Q: How can a small protein grip a site made mostly of strands and loops, where greasy side chains are scattered among acidic ones and exposed backbone? The target is a quercetin dioxygenase-like cupin family protein from Hyphomicrobiales, or possibly one domain of it, and the binder is an 83-residue minibinder.

Target sequence: MYKYMKGSTHELASLEIAIKAMPDDPRVWVPQAPNVFFRPMFLNTMAGQWCNLLKVTRSGVLSKHVHPAPVFGLVLKGKWHYFEHDWMAEEGSFVFEPPGEIHTLNVPDDCDEMITFFNISGCMVYLDEDNKQIGYEDVFTKIDMCRAHYEKVGLGADYVDQFIR

Starting binder: MSEVDRLFAEADRLINELVPDPTNRYHKFLKSRFNSLDSWIGVPDEEYPLGGGGLSKEEALIVELKQLISATREMAEKIAAAA

This is the structural model for those sequences.
């Protein structure tokens, strides 16, 4: 119950989430691509928006993609950069990415892994070398990825339900 | 020779030809991507993580290698323009 507000526990209100961002159980990390993992934290099916940690290990690359909506990031560990830009995101960096930017995320060879919190709206559209769409991810595909992985690793397909709103 | 094998050979050749300086920032980036992709060659297809694209391992590697080749040429042009 909120200390100063009535109605905060209304039966139609979405339940809060308060979790340890860094999971104790390594099975919670969901493979997204080679050397790339995500940890779901909030999967908003009404808004088509999600929060996760992204972990990219040494020499990992998140393939070329675009977001049609803004992305916010906060680097918790390590460093990474976009191939398309000269700046480096390091531990403690806040990153705002405007819609429409094309990004290929790389973790350099001198970094064992990076972990970044991302708040993502809409979707990720994967692109080939000619900028044609070859892939698509949104909150629903992320849920499906989680169900498949958690079933495979023994946490159960419904383990992701705690993060869905 | 598979298309993947051909593209790996081409990417390796182009990086060493067009962006050869191992201390150069662009060389390091290109080699990092090359090595990452190469590390997955020996992994069984069923162990390759599936992204949101619906591509097979082979198809995904082809796209990534073509992008690496394109990036190599672009970085070579940036280096030449800065000289």
């Amino acid at each position: 119950m909120y200390k100063y507000m009535k109605g905060s526990t209304h039966e139609l209100a979405s339940l809060e989430i308060a979790i340890k961002a860094m999971p104790d159980d390594p099975r919670v990390w969901v493979p997204q691509a080679p050397n790339v993992f995500f940890r779901p934290m909030f999967l908003n099916t009404m808004a088509g928006q999600w929060c996760n940690l992204l972990k990219v290990t040494r020499s990992g690359v998140l393939s070329k993609h675009v977001h049609p909506a803004p992305v916010f990031g906060l680097v918790l560990k390590g460093k990474w950069h976009y191939f398309e830009h000269d700046w480096m995101a390091e531990e403690g960096s806040f990153v705002f990415e405007p819609p429409g930017e094309i990004h290929t995320l790389n973790v350099p060879d001198d970094c064992d892994e990076m972990i970044t919190f991302f708040n993502i709206s809409g979707c990720m559209v994967y692109l080939d070398e000619d900028n044609k769409q070859i892939g698509y991810e949104d909150v629903f595909t992320k849920i499906d990825m989680c169900r498949a992985h958690y079933e495979k690793v023994g946490l159960g397909a419904d383990y992701v339900d705690q993060f869905i709103r | 020779m598979s298309e993947v094998d051909r593209l790996f050979a081409e990417a390796d050749r182009l990086i060493n030809e067009l962006v050869p300086d191992p201390t150069n920032r662009y060389h390091k980036f290109l080699k990092s991507r090359f090595n990452s992709l190469d590390s997955w060659i020996g992994v069984p297809d069923e162990e390759y993580p599936l992204g949101g694209g619906g591509l097979s391992k082979e198809e995904a590697l082809i796209v990534e290698l073509k992008q690496l080749i394109s990036a190599t040429r672009e970085m070579a042009e940036k280096i030449a323009a800065a000289a």

A: It has to cover the nonpolar patches without leaving buried polar groups unpaired. This binder uses its second helix, its third helix and the loop between them. All the complexes are computer models, so both structures and binding outcomes are predicted rather than measured.

Q: With the starting binder as the current lead, what does K66L do? K66, in helix 3, rests against the target's E129.

A: It is predicted to diminish binding, and the variant has no reliable placement on the target. Leucine probably suffers from having no positive charge to offer the glutamate.

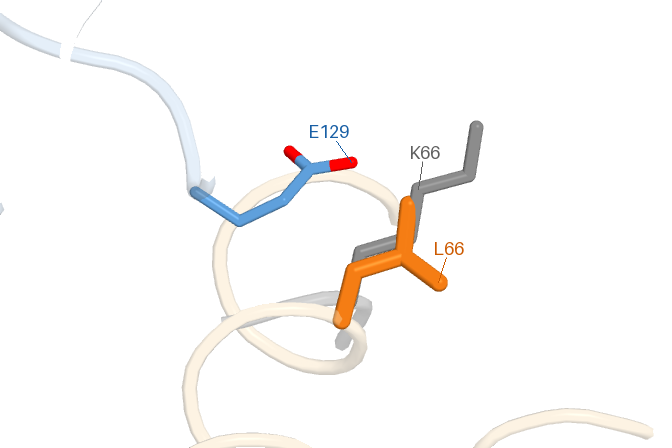
K66L beside the target's E129, with the old side chain gray, the new one orange and target residues blue. In every panel, a dashed line is a polar contact in that particular model; the discussion ignores those that don't recur across predictions.

Q: In helix 2, S32 hydrogen-bonds to the target's D109, and R33 lies against its V61. What about S32Y with R33D?

A: The pair comes out behind in the prediction, with no trustworthy pose to inspect. Tyrosine may be too bulky, or aspartate unwelcome near an acidic surface, but their effects cannot be separated.

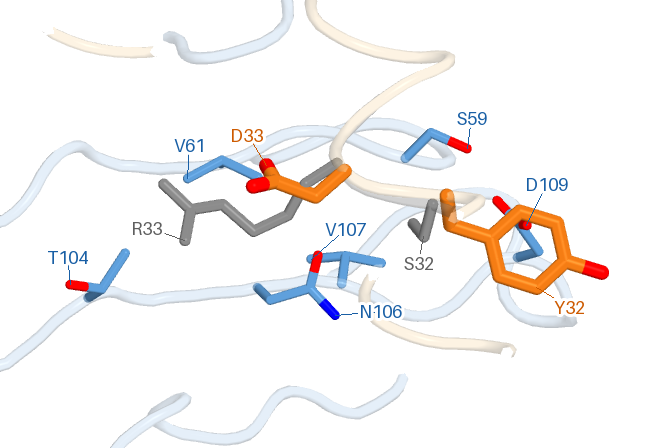
S32Y and R33D laid onto the earlier design's pose, near the target's S59, V61 and D109.

Q: And F29Y with V63N? The binder's F29 touches the target's H81, while V63 meets its D128 and I134.

A: Computed binding goes down, and the docking becomes uncertain. Both changes add polarity at packing contacts, so either could be responsible.

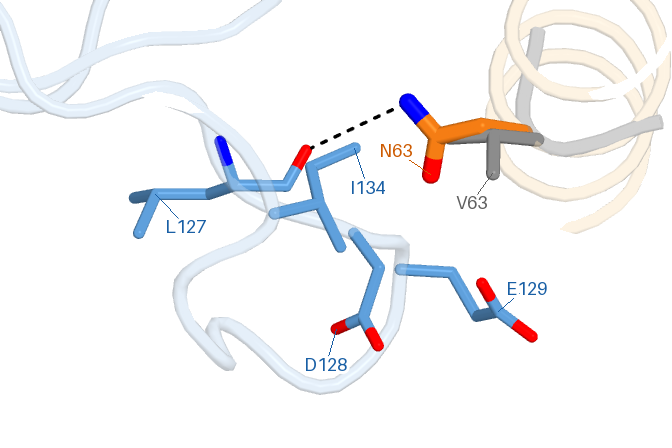
V63N with the target's L127, D128, E129 and I134.

Q: Back at the lysine beside the target's E129, how does K66H fare?

A: It is predicted to be deleterious, leaving no dependable complex. Histidine is shorter and mostly uncharged, so it is probably a poor partner for E129.

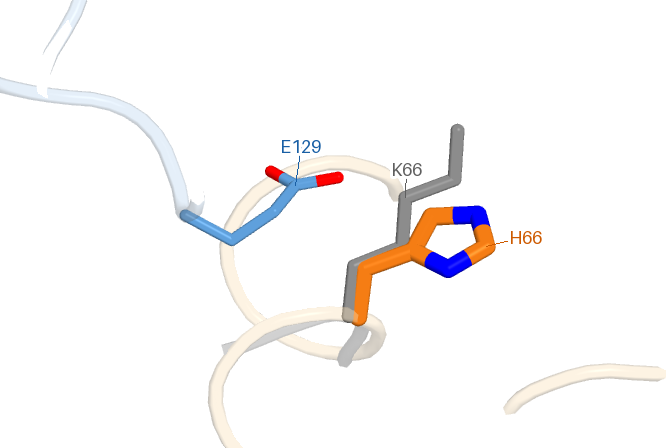
K66H next to the target's E129.

Q: What about K66R at that same contact?

A: That is predicted to be neutral, and the current lead stays. Arginine still leans on E129, which suggests that a long, positive side chain is what suits this position.

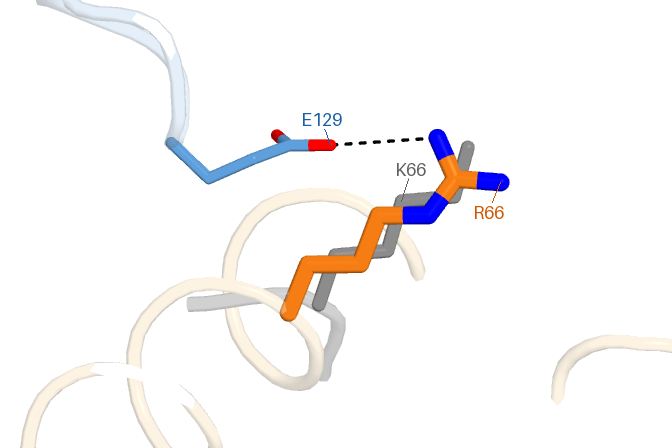
K66R next to the target's E129.

Q: What if S32R alone replaces the serine that bonds to the target's D109?

A: The variant comes out behind in the prediction and finds no convincing fit. Arginine could in principle pair with aspartate, but there may be too little room for it.

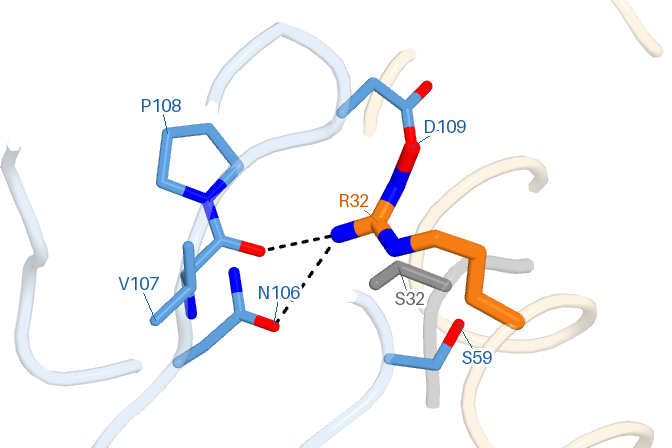
S32R among the target's S59, N106, V107, P108 and D109.

Q: M75, in helix 3, sits against the target's F83. What does M75I do?

A: Computed binding holds about level, so the change is not kept. Isoleucine only grazes F83, while the binder's Q67 gains a hydrogen bond to the backbone of the target's K64. The methionine contact may contribute little.

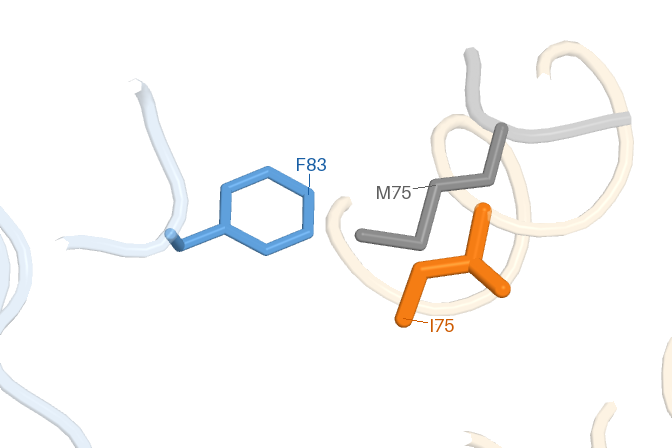
M75I beside the target's F83.

Q: And E64T, where the binder's glutamate hydrogen-bonds to the target's S63?

A: It is predicted to diminish binding. The pose is too uncertain to read, but threonine may be too short to reach S63.

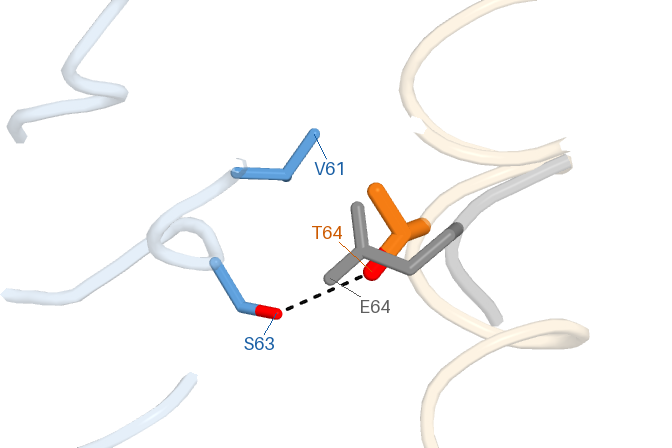
E64T with the target's V61 and S63.

Q: How about R33F with W40Y? R33 contacts the target's V61, and W40 covers its P34 and hydrogen-bonds to its N35.

A: Together they are predicted to be neutral, and neither is carried forward. The new rings still meet V61 and P34, though the N35 bond disappears. In the binder's loop, L50 gains packing as Y48 and P49 lose some, so the effects may cancel.

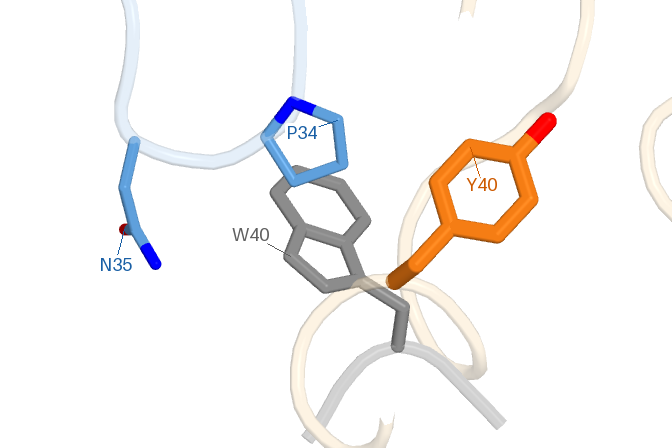
W40Y beside the target's P34 and N35.

Q: What happens when F29K replaces the ring lying on the target's H81?

A: Computed binding is about unchanged, and F29 stays. Lysine lies along the target's H81 and F83 and hydrogen-bonds to the backbone of F83 and H85. Those bonds plausibly make up for the missing ring.

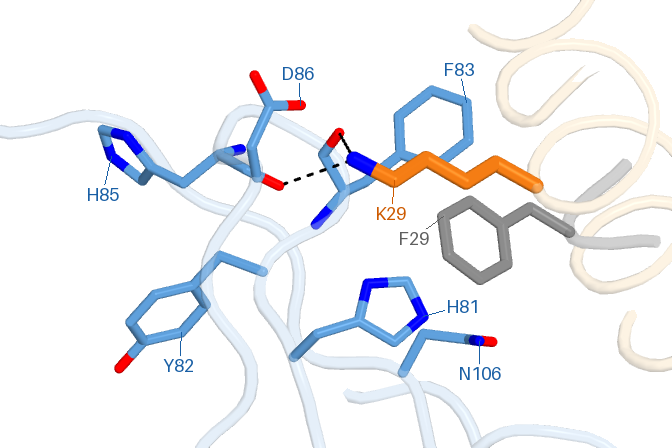
F29K with the target's H81, F83 and H85.

Q: R25 forms a salt bridge with the target's D86, and S32 has its bond to D109. What do R25K and S32N do together?

A: They come out about even in the prediction, so the starting binder remains the current lead. K25 only brushes D86, and N32 makes faint contact around D109. Neither original interaction seems indispensable.

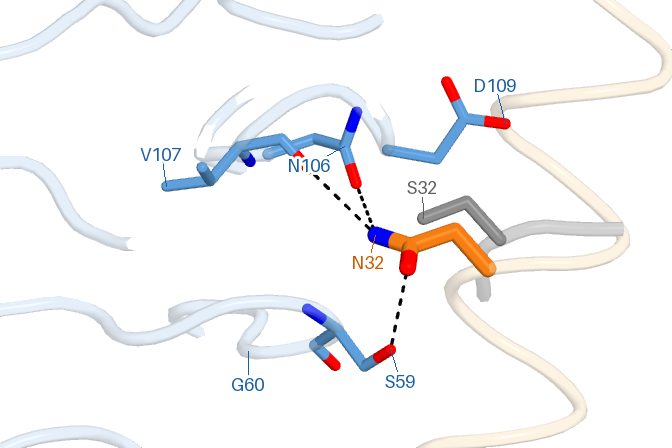
S32N among the target's S59, N106, V107 and D109.

Q: In the binder's loop, Y48 rests on the target's P34. What does Y48F do?

A: It is predicted to boost binding greatly, and this variant becomes the current lead. F48 still rests on P34. Elsewhere, the binder's S32 and R33 gain hydrogen bonds to the target backbone at V107 and L62, while W40 loses its N35 bond and P49 loses some packing. Shedding the hydroxyl may suit the nonpolar proline and let the binder settle differently, though the local contact does not explain so large a gain.

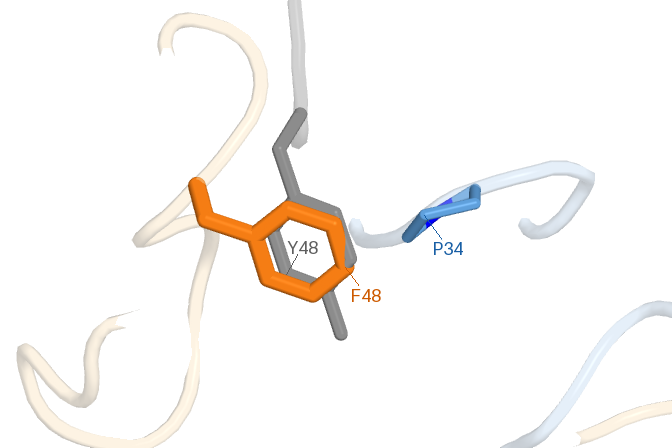
Y48F beside the target's P34.

Q: G53, in the same loop, hardly reaches the target's I134 and G135. What if G53T is added?

A: Computed binding goes up, and T53 joins F48 in the current lead. Threonine nestles against the target's Y126, although the binder's G51 loses a backbone hydrogen bond to the target's Q32. The likely benefit is packing that glycine, with no side chain, cannot supply.

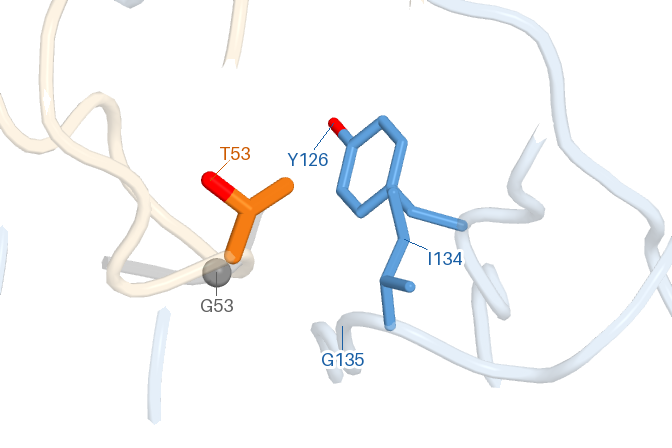
G53T with the target's Y126, I134 and G135.

Q: The binder's P49 now has no consistent contact with the target. How does P49V fare?

A: It comes out behind in the prediction, so proline stays. Valine reaches the target's P31, and some contacts return elsewhere, but the binder's S32 loses contacts with V107 and D109, and F29 leaves the target's M88. Proline's rigidity may help hold the binder in register.

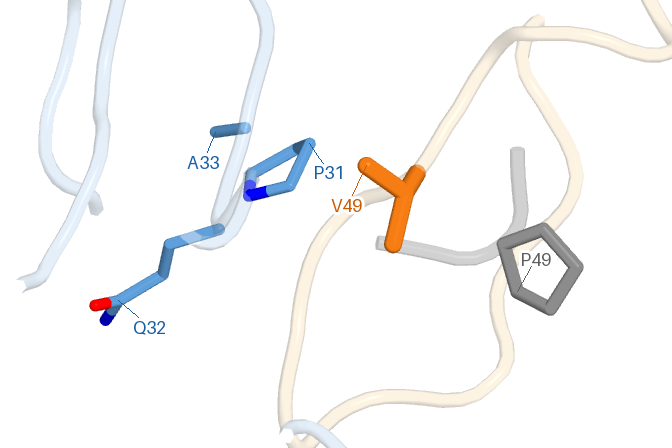
P49V near the target's P31, Q32 and A33, with the old binder laid onto the new pose.

Q: What about Q67V with M75A? Q67 lies against the target's K64, D128 and E129 and bonds to the backbone of L127 and D128, while M75 touches its F83.

A: The pair is predicted to be beneficial, and both enter the current lead. V67 keeps the packing without the hydrogen bonds, and A75 still meets F83. The binder's R25 shifts its backbone bonding from the target's D86 to F83 and H85. Smaller side chains may let helix 3 sit more snugly, but neither change can be credited alone.

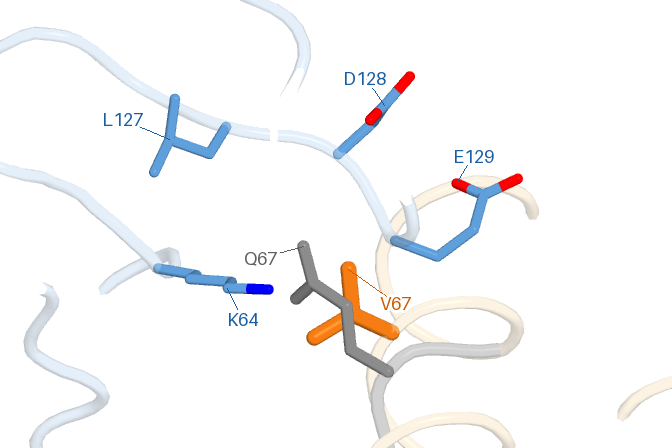
Q67V with the target's K64, L127, D128 and E129.

Q: K66 still contacts the target's E129. What does K66R do in this background?

A: Computed binding again stays about the same, and lysine is retained. Arginine makes the same contact, consistent with either positive residue serving.

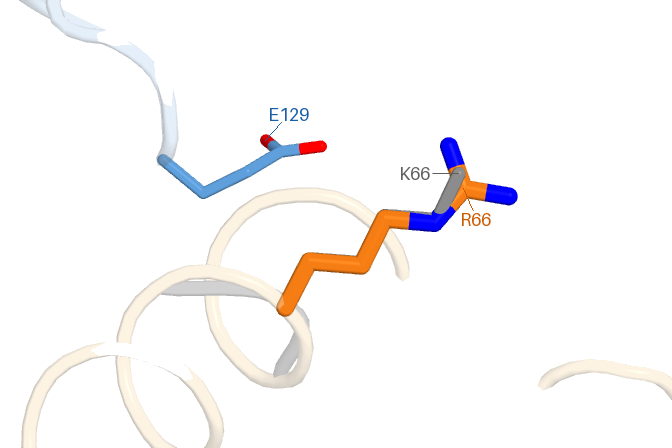
K66R beside the target's E129.

Q: And F48M with G52D? F48 sits on the target's P34, while the backbone of G52 hydrogen-bonds to the target's Y136 backbone and to E137.

A: This variant is predicted to be deleterious. M48 still meets P34, but D52 loses those hydrogen bonds and presses against the target's Y126 and E137, putting two negative charges close together. Repulsion and lost backbone pairing are plausible causes, though removing the ring may also cost something.

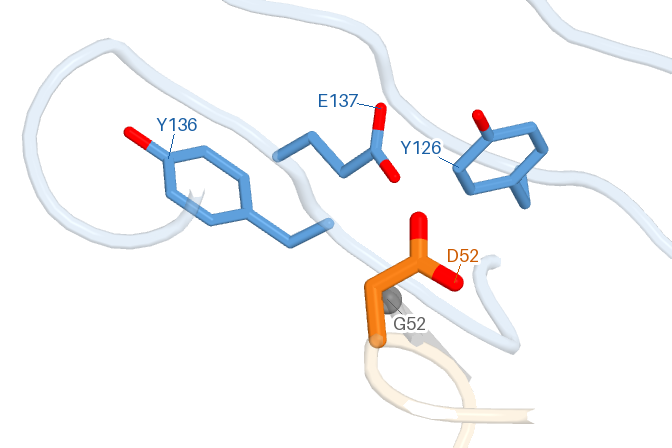
G52D with the target's Y126, Y136 and E137.

Q: Which design is best overall?

A: The one carrying Y48F, G53T, Q67V and M75A. It comes out far ahead of the start in the prediction, with a confidently modelled interface.

Its sequence: MSEVDRLFAEADRLINELVPDPTNRYHKFLKSRFNSLDSWIGVPDEEFPLGGTGLSKEEALIVELKVLISATREAAEKIAAAA

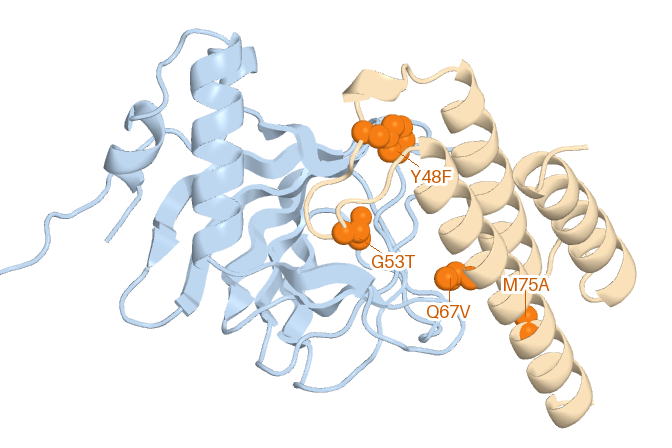
The whole final complex, with the target pale blue, the binder pale orange and side chains that differ from the start as orange spheres.

Q: So what does this target want from a binder?

A: In the binder's loop, the predictions favor phenylalanine at 48 on the target's P34, proline at 49 and threonine at 53 against its Y126. Glycine at 52, pairing with the target's backbone, also looks worth keeping.

In helix 2, they favor a small polar residue at 32 near the target's D109. Position 29 accepts phenylalanine or lysine along the target's H81 and F83, and the best design keeps an aromatic ring at 40 and arginines at 25 and 33 that bond to target backbone.

In helix 3, they favor glutamate at 64 for the target's S63, lysine or arginine at 66 for its E129, and compact nonpolar residues at 67 and 75, taken together.

They disfavor bulk at 32, threonine at 64 and loss of the positive charge at 66. Aspartate at 33 or 52 and asparagine at 63 are also suspect, though each appears only alongside another change.